The target's sequence comes first: MNQYLAELSEYGSITLEDYRTLRERQLAIERLIQLIVQTGIDINYQILKCLDIESPNNARDALFQIVELGILEEHLAVQLTESIKLRNLLVHLYKKIDPDIVHSSIANILRDYPRYQRSIVQYLDSLEAENG
The nanobody that serves as the first parent sequence follows: QVQLVESGGGLVQSGDSLRLSCTASGRISSLDLMGWYRQAPGKRRELVADIIGYDGIEYADSVKGRFTISRDNTKDTVYLQMNSLKPEDTAVYYCNAFNLPLNRSYWGKGTQVTVSS

Co-folded model of the target and the binder:
């Protein structure tokens, strides 16, 4: 996740006009968003698996199970839900995606996923302290 | 090693202000996500405010409008200006720094803030 966030941050100041006109940047940004969001989804399922919790059928429900475990704050999870919705659109409905929505999501991902990563690391650190 | 040193805590009366500071030192200088947590007796530690860079700021709802987080890039120092303090703000306040490249969280020792009615 760290490498993808670093690469996306290089586009953090891209203007909407530049985004609309530069197809290589569109594809790179869309791919980075998919990779970042998918990595978070996979981490959530892996945590549930390690805890012997049967995984929900969808990424949103898995995310809120992580909240119920006290690993993520509910406020952050609500924000992450919007990025999961975008990832689903990018995977399934690529041709119908409004580029303005994708462009605005760059700032949201750069706001939310560093904080997600911090929460996951804090959880993993708490497990290390308990198990020794 | 990164070390975090908090200062500025103390005992104040309801309605008063305090300013906390946290200075990061050590070999790792890229601490993009820094912030403040607090823990009252018998409560879970909760996020109060954090900042990514110089303007990517978030606050807990309970402190919004009363607390202000800011950052001084010349000394890797983060400040928490706490205005209109209430007795429910009484807690130990911990500085946190998260290094994204190393995927590591660093904690200060904490500073006590006590607000009397």
């Amino acid at each position: 996740m760290n490498q993808y966030l670093a690469e996306l941050s290089e586009y953090g100041s891209i203007t909407l006009e530049d985004y609309r006109t530069l197809r290589e940047r569109q594809l790179a940004i869309e791919r980075l968003i998919q990779l970042i969001v998918q990595t978070g989804i996979d981490i959530n399922y892996q945590i549930l698996k390690c805890l012997d919790i049967e995984s929900p059928n969808n990424a949103r429900d898995a995310l809120f199970q992580i909240v119920e475990l006290g690993i993520l704050e509910e406020h952050l999870a609500v924000q992450l839900t919007e990025s999961i919705k975008l990832r689903n659109l990018l995977v399934h409905l690529y041709k119908k995606i409004d580029p303005d929505i994708v462009h605005s999501s760059i700032a949201n991902i750069l706001r939310d996923y560093p904080r997600y990563q911090r929460s996951i690391v804090q959880y993993l650190d708490s497990l290390e302290a308990e198990n020794g | 090693q990164v070390q975090l040193v908090e200062s500025g805590g103390g005992l104040v009366q309801s309605g008063d202000s305090l300013r906390l500071s946290c200075t990061a030192s050590g070999r790792i200088s890229s601490l993009d996500l820094m912030g403040w947590y607090r823990q009252a007796p018998g409560k879970r530690r909760e996020l109060v405010a954090d900042i990514i860079g110089y303007d990517g700021i978030e606050y807990a709802d309970s402190v919004k409008g009363r607390f202000t987080i800011s950052r001084d890039n010349t000394k890797d120092t983060v400040y928490l200006q706490m205005n209109s303090l209430k007795p429910e703000d009484t807690a130990v306040y911990y500085c946190n720094a998260f290094n994204l490249p190393l995927n590591r969280s660093y904690w200060g020792k904490g500073t006590q803030v006590t607000v009397s009615s």

The target is a DUF86 domain-containing protein from Oscillatoriophycideae, and the binder is a nanobody (VHH) of 117 residues. Residues are numbered sequentially along each chain. Everything below, structures and outcomes alike, is a computed prediction, and nothing has been measured.

Where does the nanobody sit? Mostly on helical surface of the target. Three target arginines, Arg111, Arg115 and Arg118, give the site a strong positive character, while target residues Asn2, Pro114, Gln117, Val121 and Gln122 add polar and greasy patches. In the starting model, the binder's Asp50 and Glu58 form salt bridges with these arginines, its Leu33 and Ile52 cover part of the same surface, and its third loop, around Phe98 and Leu100, reaches Asn2, Pro114, Gln117 and Val121.

## Trial 1: positions 33 and 103

Problem: What happens with tyrosine in place of Leu33, in the binder's first loop, and leucine in place of Asn103, in its third?

Solution: The double mutant is predicted to bind much more weakly, so the parent sequence stays. In the parent, Leu33 rests against target Arg115 and Arg118, and Asn103 hydrogen-bonds to target Gln117. The mutant has no reliable modelled placement. Leucine cannot replace a side-chain hydrogen bond, which may contribute, but the two mutations are not separated.

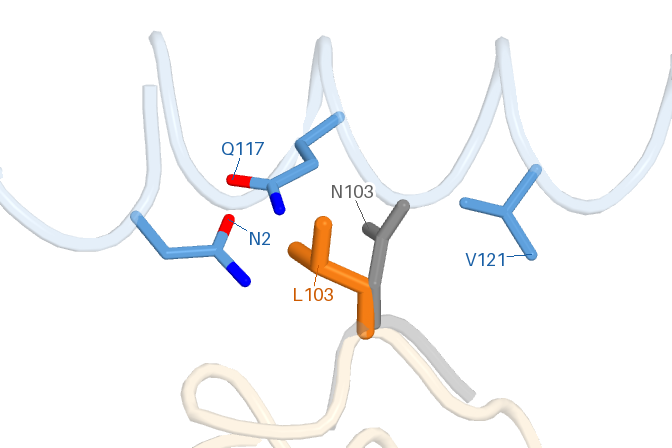
Leucine (orange) in place of the binder's Asn103 (gray), laid onto the earlier pose near target residues Asn2, Gln117 and Val121 (blue). These views use one predicted model apiece and draw its polar contacts as dashes; the text counts only contacts that most of the models share.

## Trial 2: position 98

Problem: Phe98 lies in the binder's third loop. Can a small, polar serine do its job?

Solution: With serine in place of Phe98, the nanobody is predicted to bind much more weakly, and the mutation is dropped. Phe98 lies against target Gln117, Arg118 and Val121; with serine, the model no longer settles on a trustworthy pose. The likely reason is the loss of a large aromatic surface. This is a single mutation, so the effect belongs to position 98.

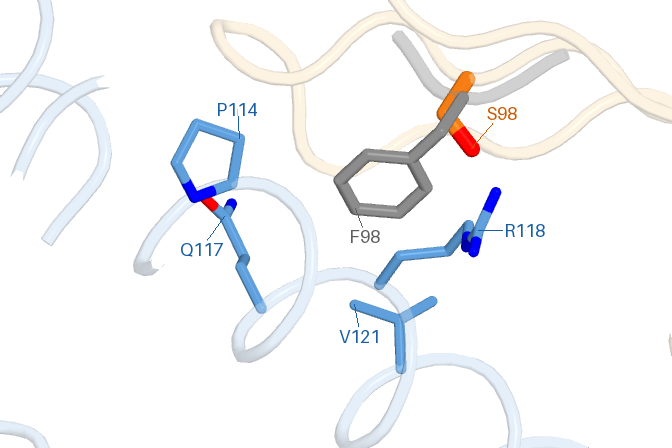
Serine in place of the binder's Phe98, with target residues Pro114, Gln117, Arg118 and Val121.

## Trial 3: position 96

Problem: Asn96 stands at the start of the third loop. Does a much larger side chain, tryptophan, find something to hold?

Solution: No; tryptophan in place of Asn96 is predicted to bind much more weakly, and the parent sequence is unchanged. Asn96 makes only slight contact with target Arg118 and Gln122, and the mutant complex cannot be placed with confidence. Perhaps there is too little room for so bulky a side chain.

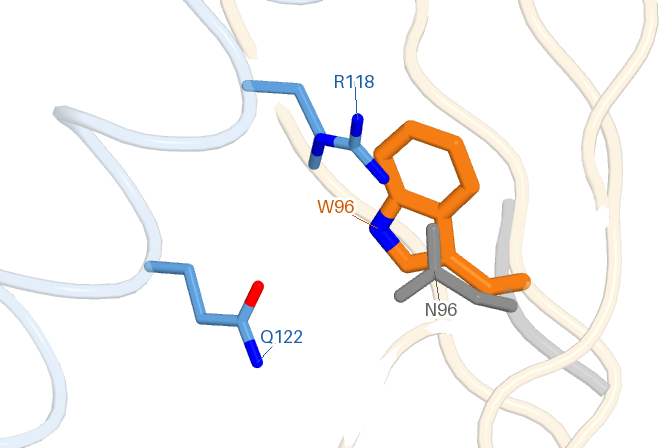
Tryptophan in place of the binder's Asn96, near target residues Arg118 and Gln122.

## Trial 4: position 105

Problem: Ser105, late in the third loop, only grazes target Val121, Gln122 and Asp125. What does asparagine do there?

Solution: Asparagine in place of Ser105 is predicted to bind more tightly, and it becomes part of the parent sequence. Asn105 hydrogen-bonds to target Gln122 and rests against it. A longer side chain with an amide plausibly suits this polar neighbor. Elsewhere, the binder's Leu47 now touches target Glu73, and Asp50 gains contact with Arg118.

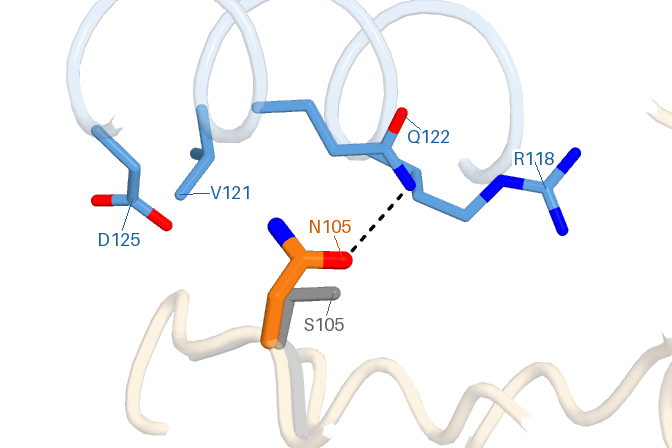
Asparagine in place of the binder's Ser105, with target residues Arg118, Val121, Gln122 and Asp125.

## Trial 5: positions 33, 96 and 103

Problem: Three mutations arrive together: threonine in place of Leu33, glutamine in place of Asn96 and glutamate in place of Asn103. Do they help as a set?

Solution: The set is predicted to bind much more weakly and is not kept. Yet some contacts look good: Gln96 gains a hydrogen bond to target Arg118, and Glu103 keeps the one to Gln117. Against that, Thr33 no longer reaches Arg115, and Leu100 loses touch with Pro114. Lost greasy contact may matter, but these changes hardly account for so large a drop, and no single mutation can be blamed.

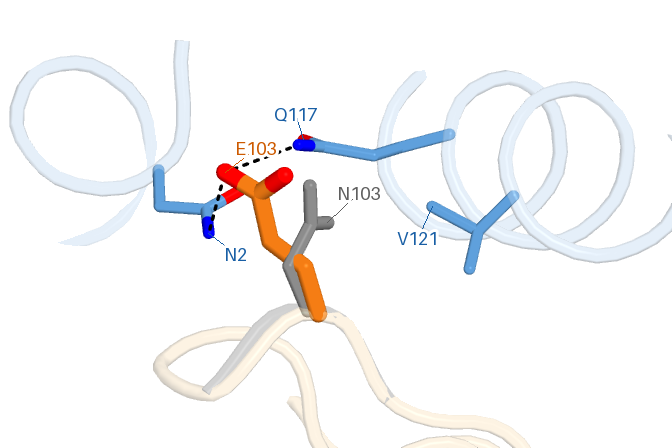
Glutamate in place of the binder's Asn103, near target residues Asn2, Gln117 and Val121.

## Trial 6: position 58

Problem: Glu58 belongs to the second loop. Does it matter if aspartate, with the same charge on a shorter side chain, takes its place?

Solution: Hardly at all: aspartate in place of Glu58 is predicted to bind about equally well, and the parent sequence is retained. Glu58 lies against target Arg115, whereas Asp58 only brushes Arg115 and His75. The retained negative charge may offset the lost contact.

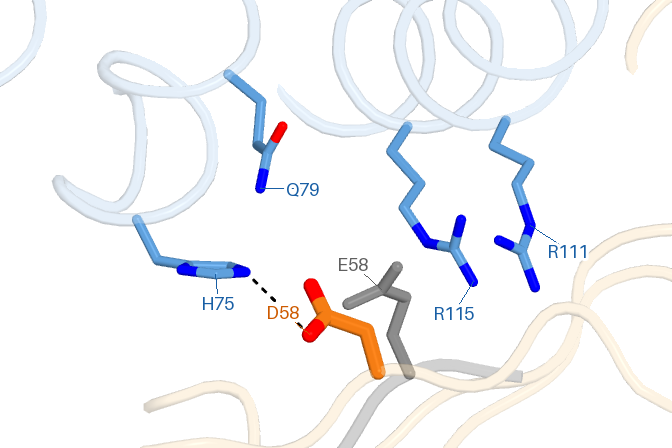
Aspartate in place of the binder's Glu58, with target residues His75, Gln79, Arg111 and Arg115.

## Trial 7: positions 98 and 100

Problem: What if proline replaces Phe98 while tyrosine replaces Leu100, two positions along the third loop?

Solution: This pair is predicted to bind much more weakly, so neither mutation is carried forward. In the parent sequence, Phe98 covers target Gln117, Arg118 and Val121, while Leu100 nestles among Asn2, Leu5, Pro114 and Gln117. The mutant has no dependable pose. Proline lacks phenylalanine's aromatic ring, a plausible cause, though tyrosine's share is unknown.

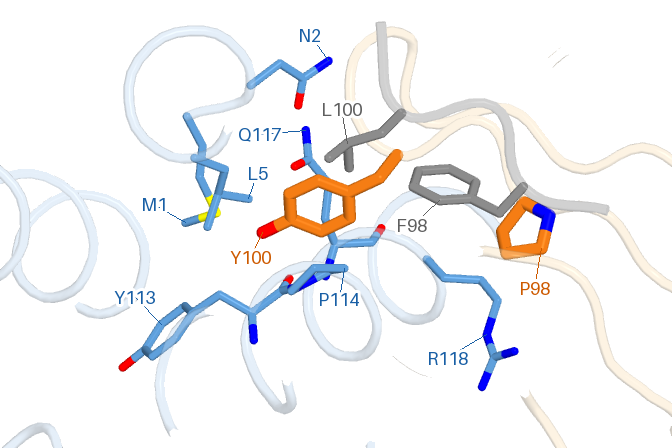
Proline and tyrosine in place of the binder's Phe98 and Leu100, laid onto the earlier pose near target residues Met1, Asn2, Leu5, Tyr113, Pro114, Gln117 and Arg118.

## Trial 8: positions 50, 96 and 105

Problem: Consider tryptophan in place of Asp50, leucine in place of Asn96 and tyrosine in place of Asn105. Can bulk and grease stand in for charge and polarity?

Solution: The triple mutant is predicted to bind much more weakly, and the parent sequence remains. Its Asp50 forms salt bridges with target Arg115 and Arg118, and its Asn105 hydrogen-bonds to Gln122. No convincing pose is modelled for the mutant. Tryptophan carries no charge to pair with arginines, a likely part of the cost, but the three effects stay entangled.

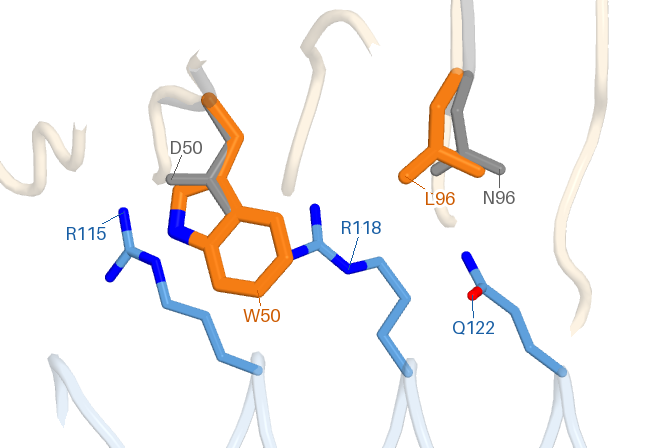
Tryptophan and leucine in place of the binder's Asp50 and Asn96, laid onto the earlier pose near target residues Arg115, Arg118 and Gln122.

## Trial 9: positions 52, 96 and 98

Problem: The site is rich in arginine. Do extra acids help, with glutamate in place of both Ile52 and Phe98, and histidine in place of Asn96?

Solution: Together they are predicted to bind much more weakly, and all three are set aside. Ile52 touches target Pro114, and Phe98 spans Gln117, Arg118 and Val121; the mutant's pose is too uncertain to read. Giving up the aromatic at 98 probably hurts, as it does with serine. What glutamate does at 52 cannot be told from this set.

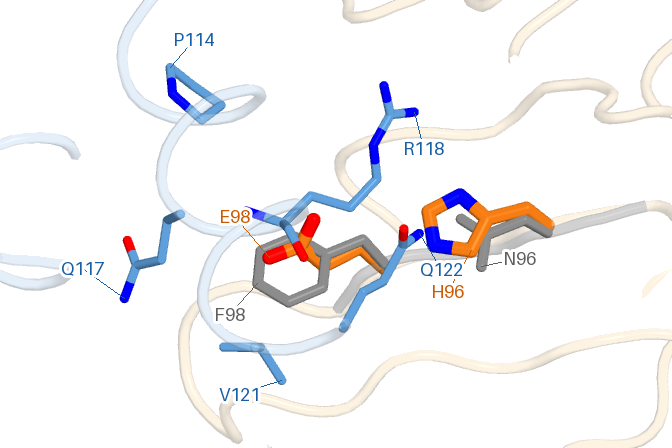
Glutamate and histidine in place of the binder's Phe98 and Asn96, laid onto the earlier pose near target residues Pro114, Gln117, Arg118, Val121 and Gln122.

## Trial 10: positions 33 and 101

Problem: How does the site receive positive charge, with lysine in place of Leu33 and arginine in place of Pro101 in the third loop?

Solution: Poorly: the pair is predicted to bind much more weakly, and the parent sequence stands. Leu33 sits against target Arg115 and Arg118, while Pro101 only skims Asn2. The altered complex lacks a reliable pose. Lysine beside two arginines should invite repulsion, though arginine at 101 may also contribute.

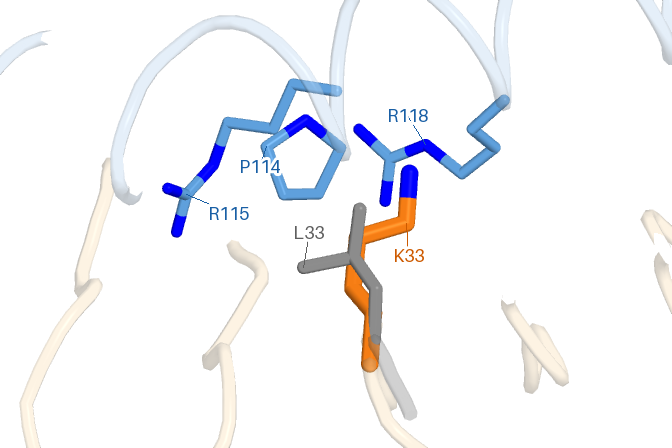
Lysine in place of the binder's Leu33, laid onto the earlier pose near target residues Pro114, Arg115 and Arg118.

## Trial 11: positions 33 and 101

Problem: The same two positions, with gentler replacements: what do isoleucine in place of Leu33 and serine in place of Pro101 achieve?

Solution: They are predicted to bind more tightly as a pair, and both enter the parent sequence. Ile33 keeps target Arg115 and Arg118 and adds Pro114. Ser101 makes a hydrogen bond from its backbone to Asn2, and the binder's Asn103 now touches Val121. Isoleucine preserves the greasy character at 33, which may be why it is tolerated; the pair's gain cannot be divided.

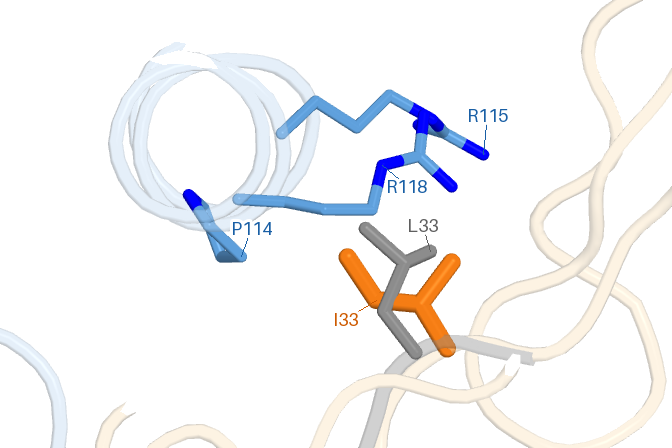
Isoleucine in place of the binder's Leu33, with target residues Pro114, Arg115 and Arg118.

## Trial 12: position 98

Problem: Proline has already appeared at 98 in company. What does it do alone, in place of Phe98?

Solution: Alone, it is predicted to bind much more weakly, and Phe98 remains. The contacts with target Gln117, Arg118 and Val121 again give way to an unreliable pose. Proline is less polar than serine yet fares no better, which suggests that the aromatic bulk is what counts. It also suggests that proline could account for the earlier pair's failure by itself.

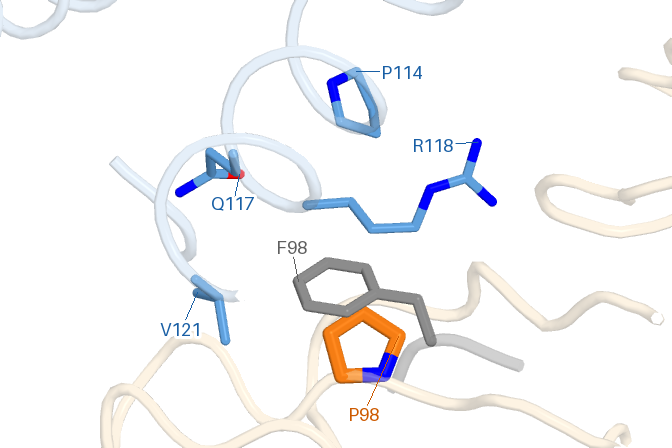
Proline in place of the binder's Phe98, with target residues Pro114, Gln117, Arg118 and Val121.

## Trial 13: positions 52, 56 and 103

Problem: Aspartate replaces Ile52 and asparagine replaces Gly56, both in the second loop, while glutamine replaces Asn103. What is the net result?

Solution: The trio is predicted to bind more tightly and joins the parent sequence. Asp52 forms a salt bridge with target Arg115, a natural match of charges. Asn56 adds contact with Arg111 and keeps its backbone hydrogen bond to Arg115. Also, the binder's Tyr54 reaches Leu110. There are losses: Gln103 has only faint contact where Asn103 hydrogen-bonded to Asn2 and Gln117, and Leu100's backbone bond to Asn2 disappears. The credit belongs to the set.

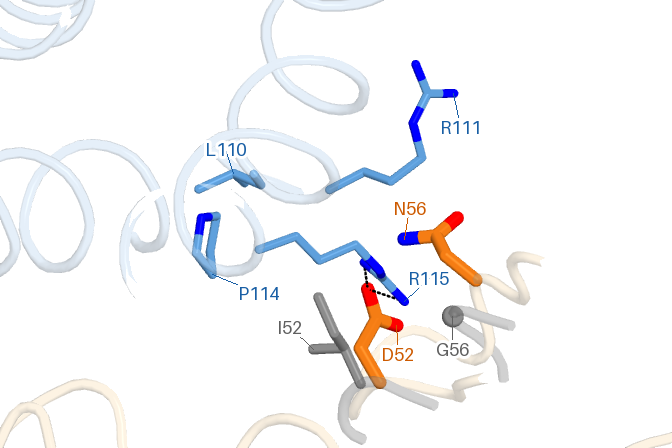
Aspartate and asparagine in place of the binder's Ile52 and Gly56, with target residues Leu110, Arg111, Pro114 and Arg115.

## Trial 14: position 31

Problem: Does isoleucine in place of Leu31, in the first loop, change anything?

Solution: It is predicted to bind about as well as the parent sequence, which is kept. Neither side chain has a steady contact with the target, and the two are alike in size and greasiness, so a flat result is unsurprising.

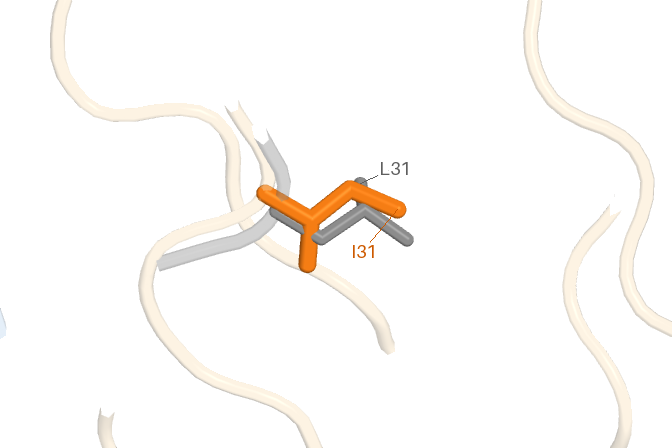
Isoleucine in place of the binder's Leu31, with no target residue close enough to be drawn.

## Trial 15: positions 54 and 99

Problem: What follows from asparagine in place of Tyr54 and serine in place of Asn99?

Solution: Binding is predicted to be about the same, and the parent sequence is not replaced. Asn54 loses Tyr54's contact with target Leu110, and position 99 touches nothing steadily in either form. Nearby, Leu100's backbone regains a hydrogen bond to Asn2 as Ser101's backbone loses one, and Gln103 touches Val121. These small exchanges may roughly cancel.

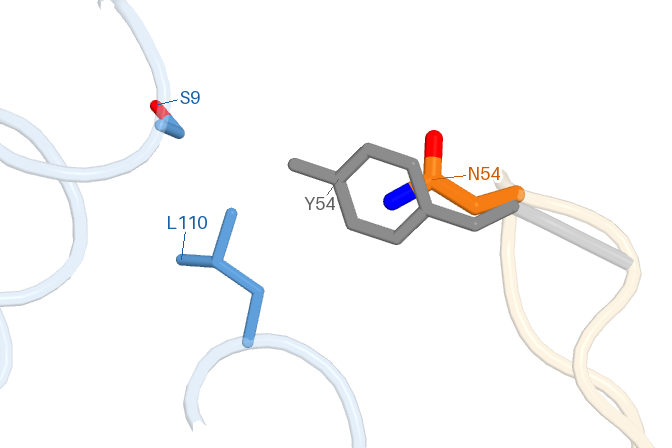
Asparagine in place of the binder's Tyr54, near target residues Ser9 and Leu110.

## Trial 16: positions 50, 100 and 105

Problem: Can glutamine replace both Asp50 and Leu100 while tyrosine replaces Asn105?

Solution: The combination is predicted to bind much more weakly, and the parent sequence survives intact. There, Asp50 pairs with target Arg115 and Arg118, Leu100 contacts Asn2, Leu5, Pro114 and Gln117, and Asn105 hydrogen-bonds to Gln122 and to the backbone of Arg118. The mutant yields no firm pose. Glutamine is polar but uncharged, so losing the salt bridges is a likely factor, not an isolated one.

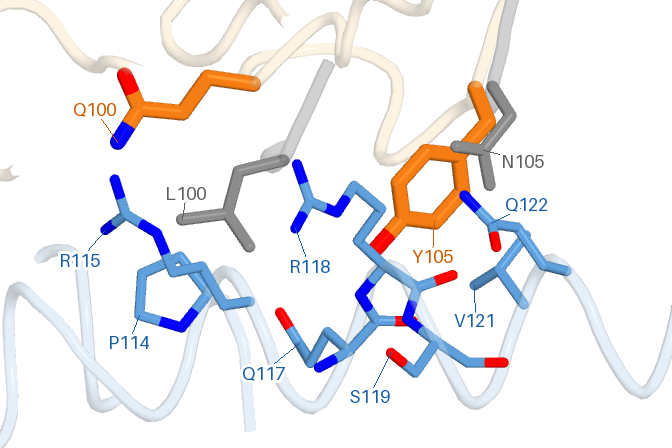
Glutamine and tyrosine in place of the binder's Leu100 and Asn105, laid onto the earlier pose near target residues Pro114, Arg115, Gln117, Arg118, Ser119, Val121 and Gln122.

## What this target wants from a binder

The last parent sequence is the best design overall: QVQLVESGGGLVQSGDSLRLSCTASGRISSLDIMGWYRQAPGKRRELVADIDGYDNIEYADSVKGRFTISRDNTKDTVYLQMNSLKPEDTAVYYCNAFNLSLQRNYWGKGTQVTVSS

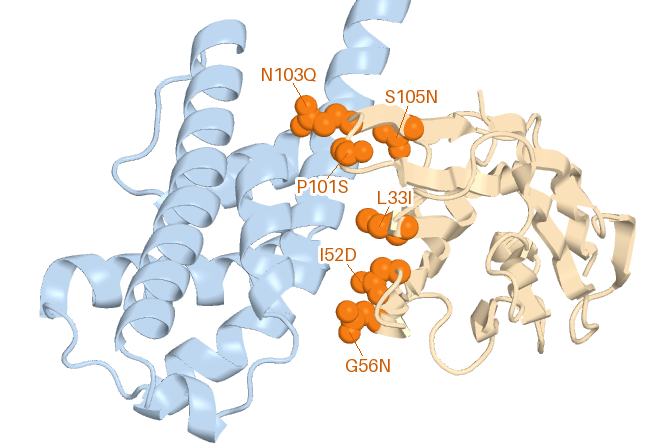
The whole final complex, with the target pale blue, the binder pale orange and the side chains that differ from the start shown as orange spheres.

It is predicted to bind far more tightly than the starting nanobody, with moderate confidence in the modelled interface.

What do the predictions favor? Above all, an aromatic at binder position 98: serine and proline each fail there alone. At 105 they favor asparagine, whose gain over serine is isolated; tyrosine there appears only in failing sets. At 96, the small polar asparagine is best left alone, since tryptophan fails by itself.

Facing the target's arginines, the predictions favor acids in the second loop. Asp50 is lost only in failing combinations, Asp52 arrives in a successful one, and position 58 accepts either acid. But acid is no universal remedy: glutamate at 52 fails in company with glutamate at 98, where the aromatic is needed.

Position 33 seems to want a greasy, branched side chain, leucine or isoleucine; tyrosine, threonine and lysine all sit in failing sets. Leucine at 100 looks worth keeping, with the same doubt. Serine at 101, asparagine at 56 and glutamine at 103 come with successful sets, so their separate worth is unknown. Positions 31, 54 and 99 appear forgiving to the changes tried.

What to avoid, then? The predictions disfavor losing the aromatic at 98 and forcing tryptophan into 96. They also advise caution about placing positive charge beside the arginines or removing the acid at 50.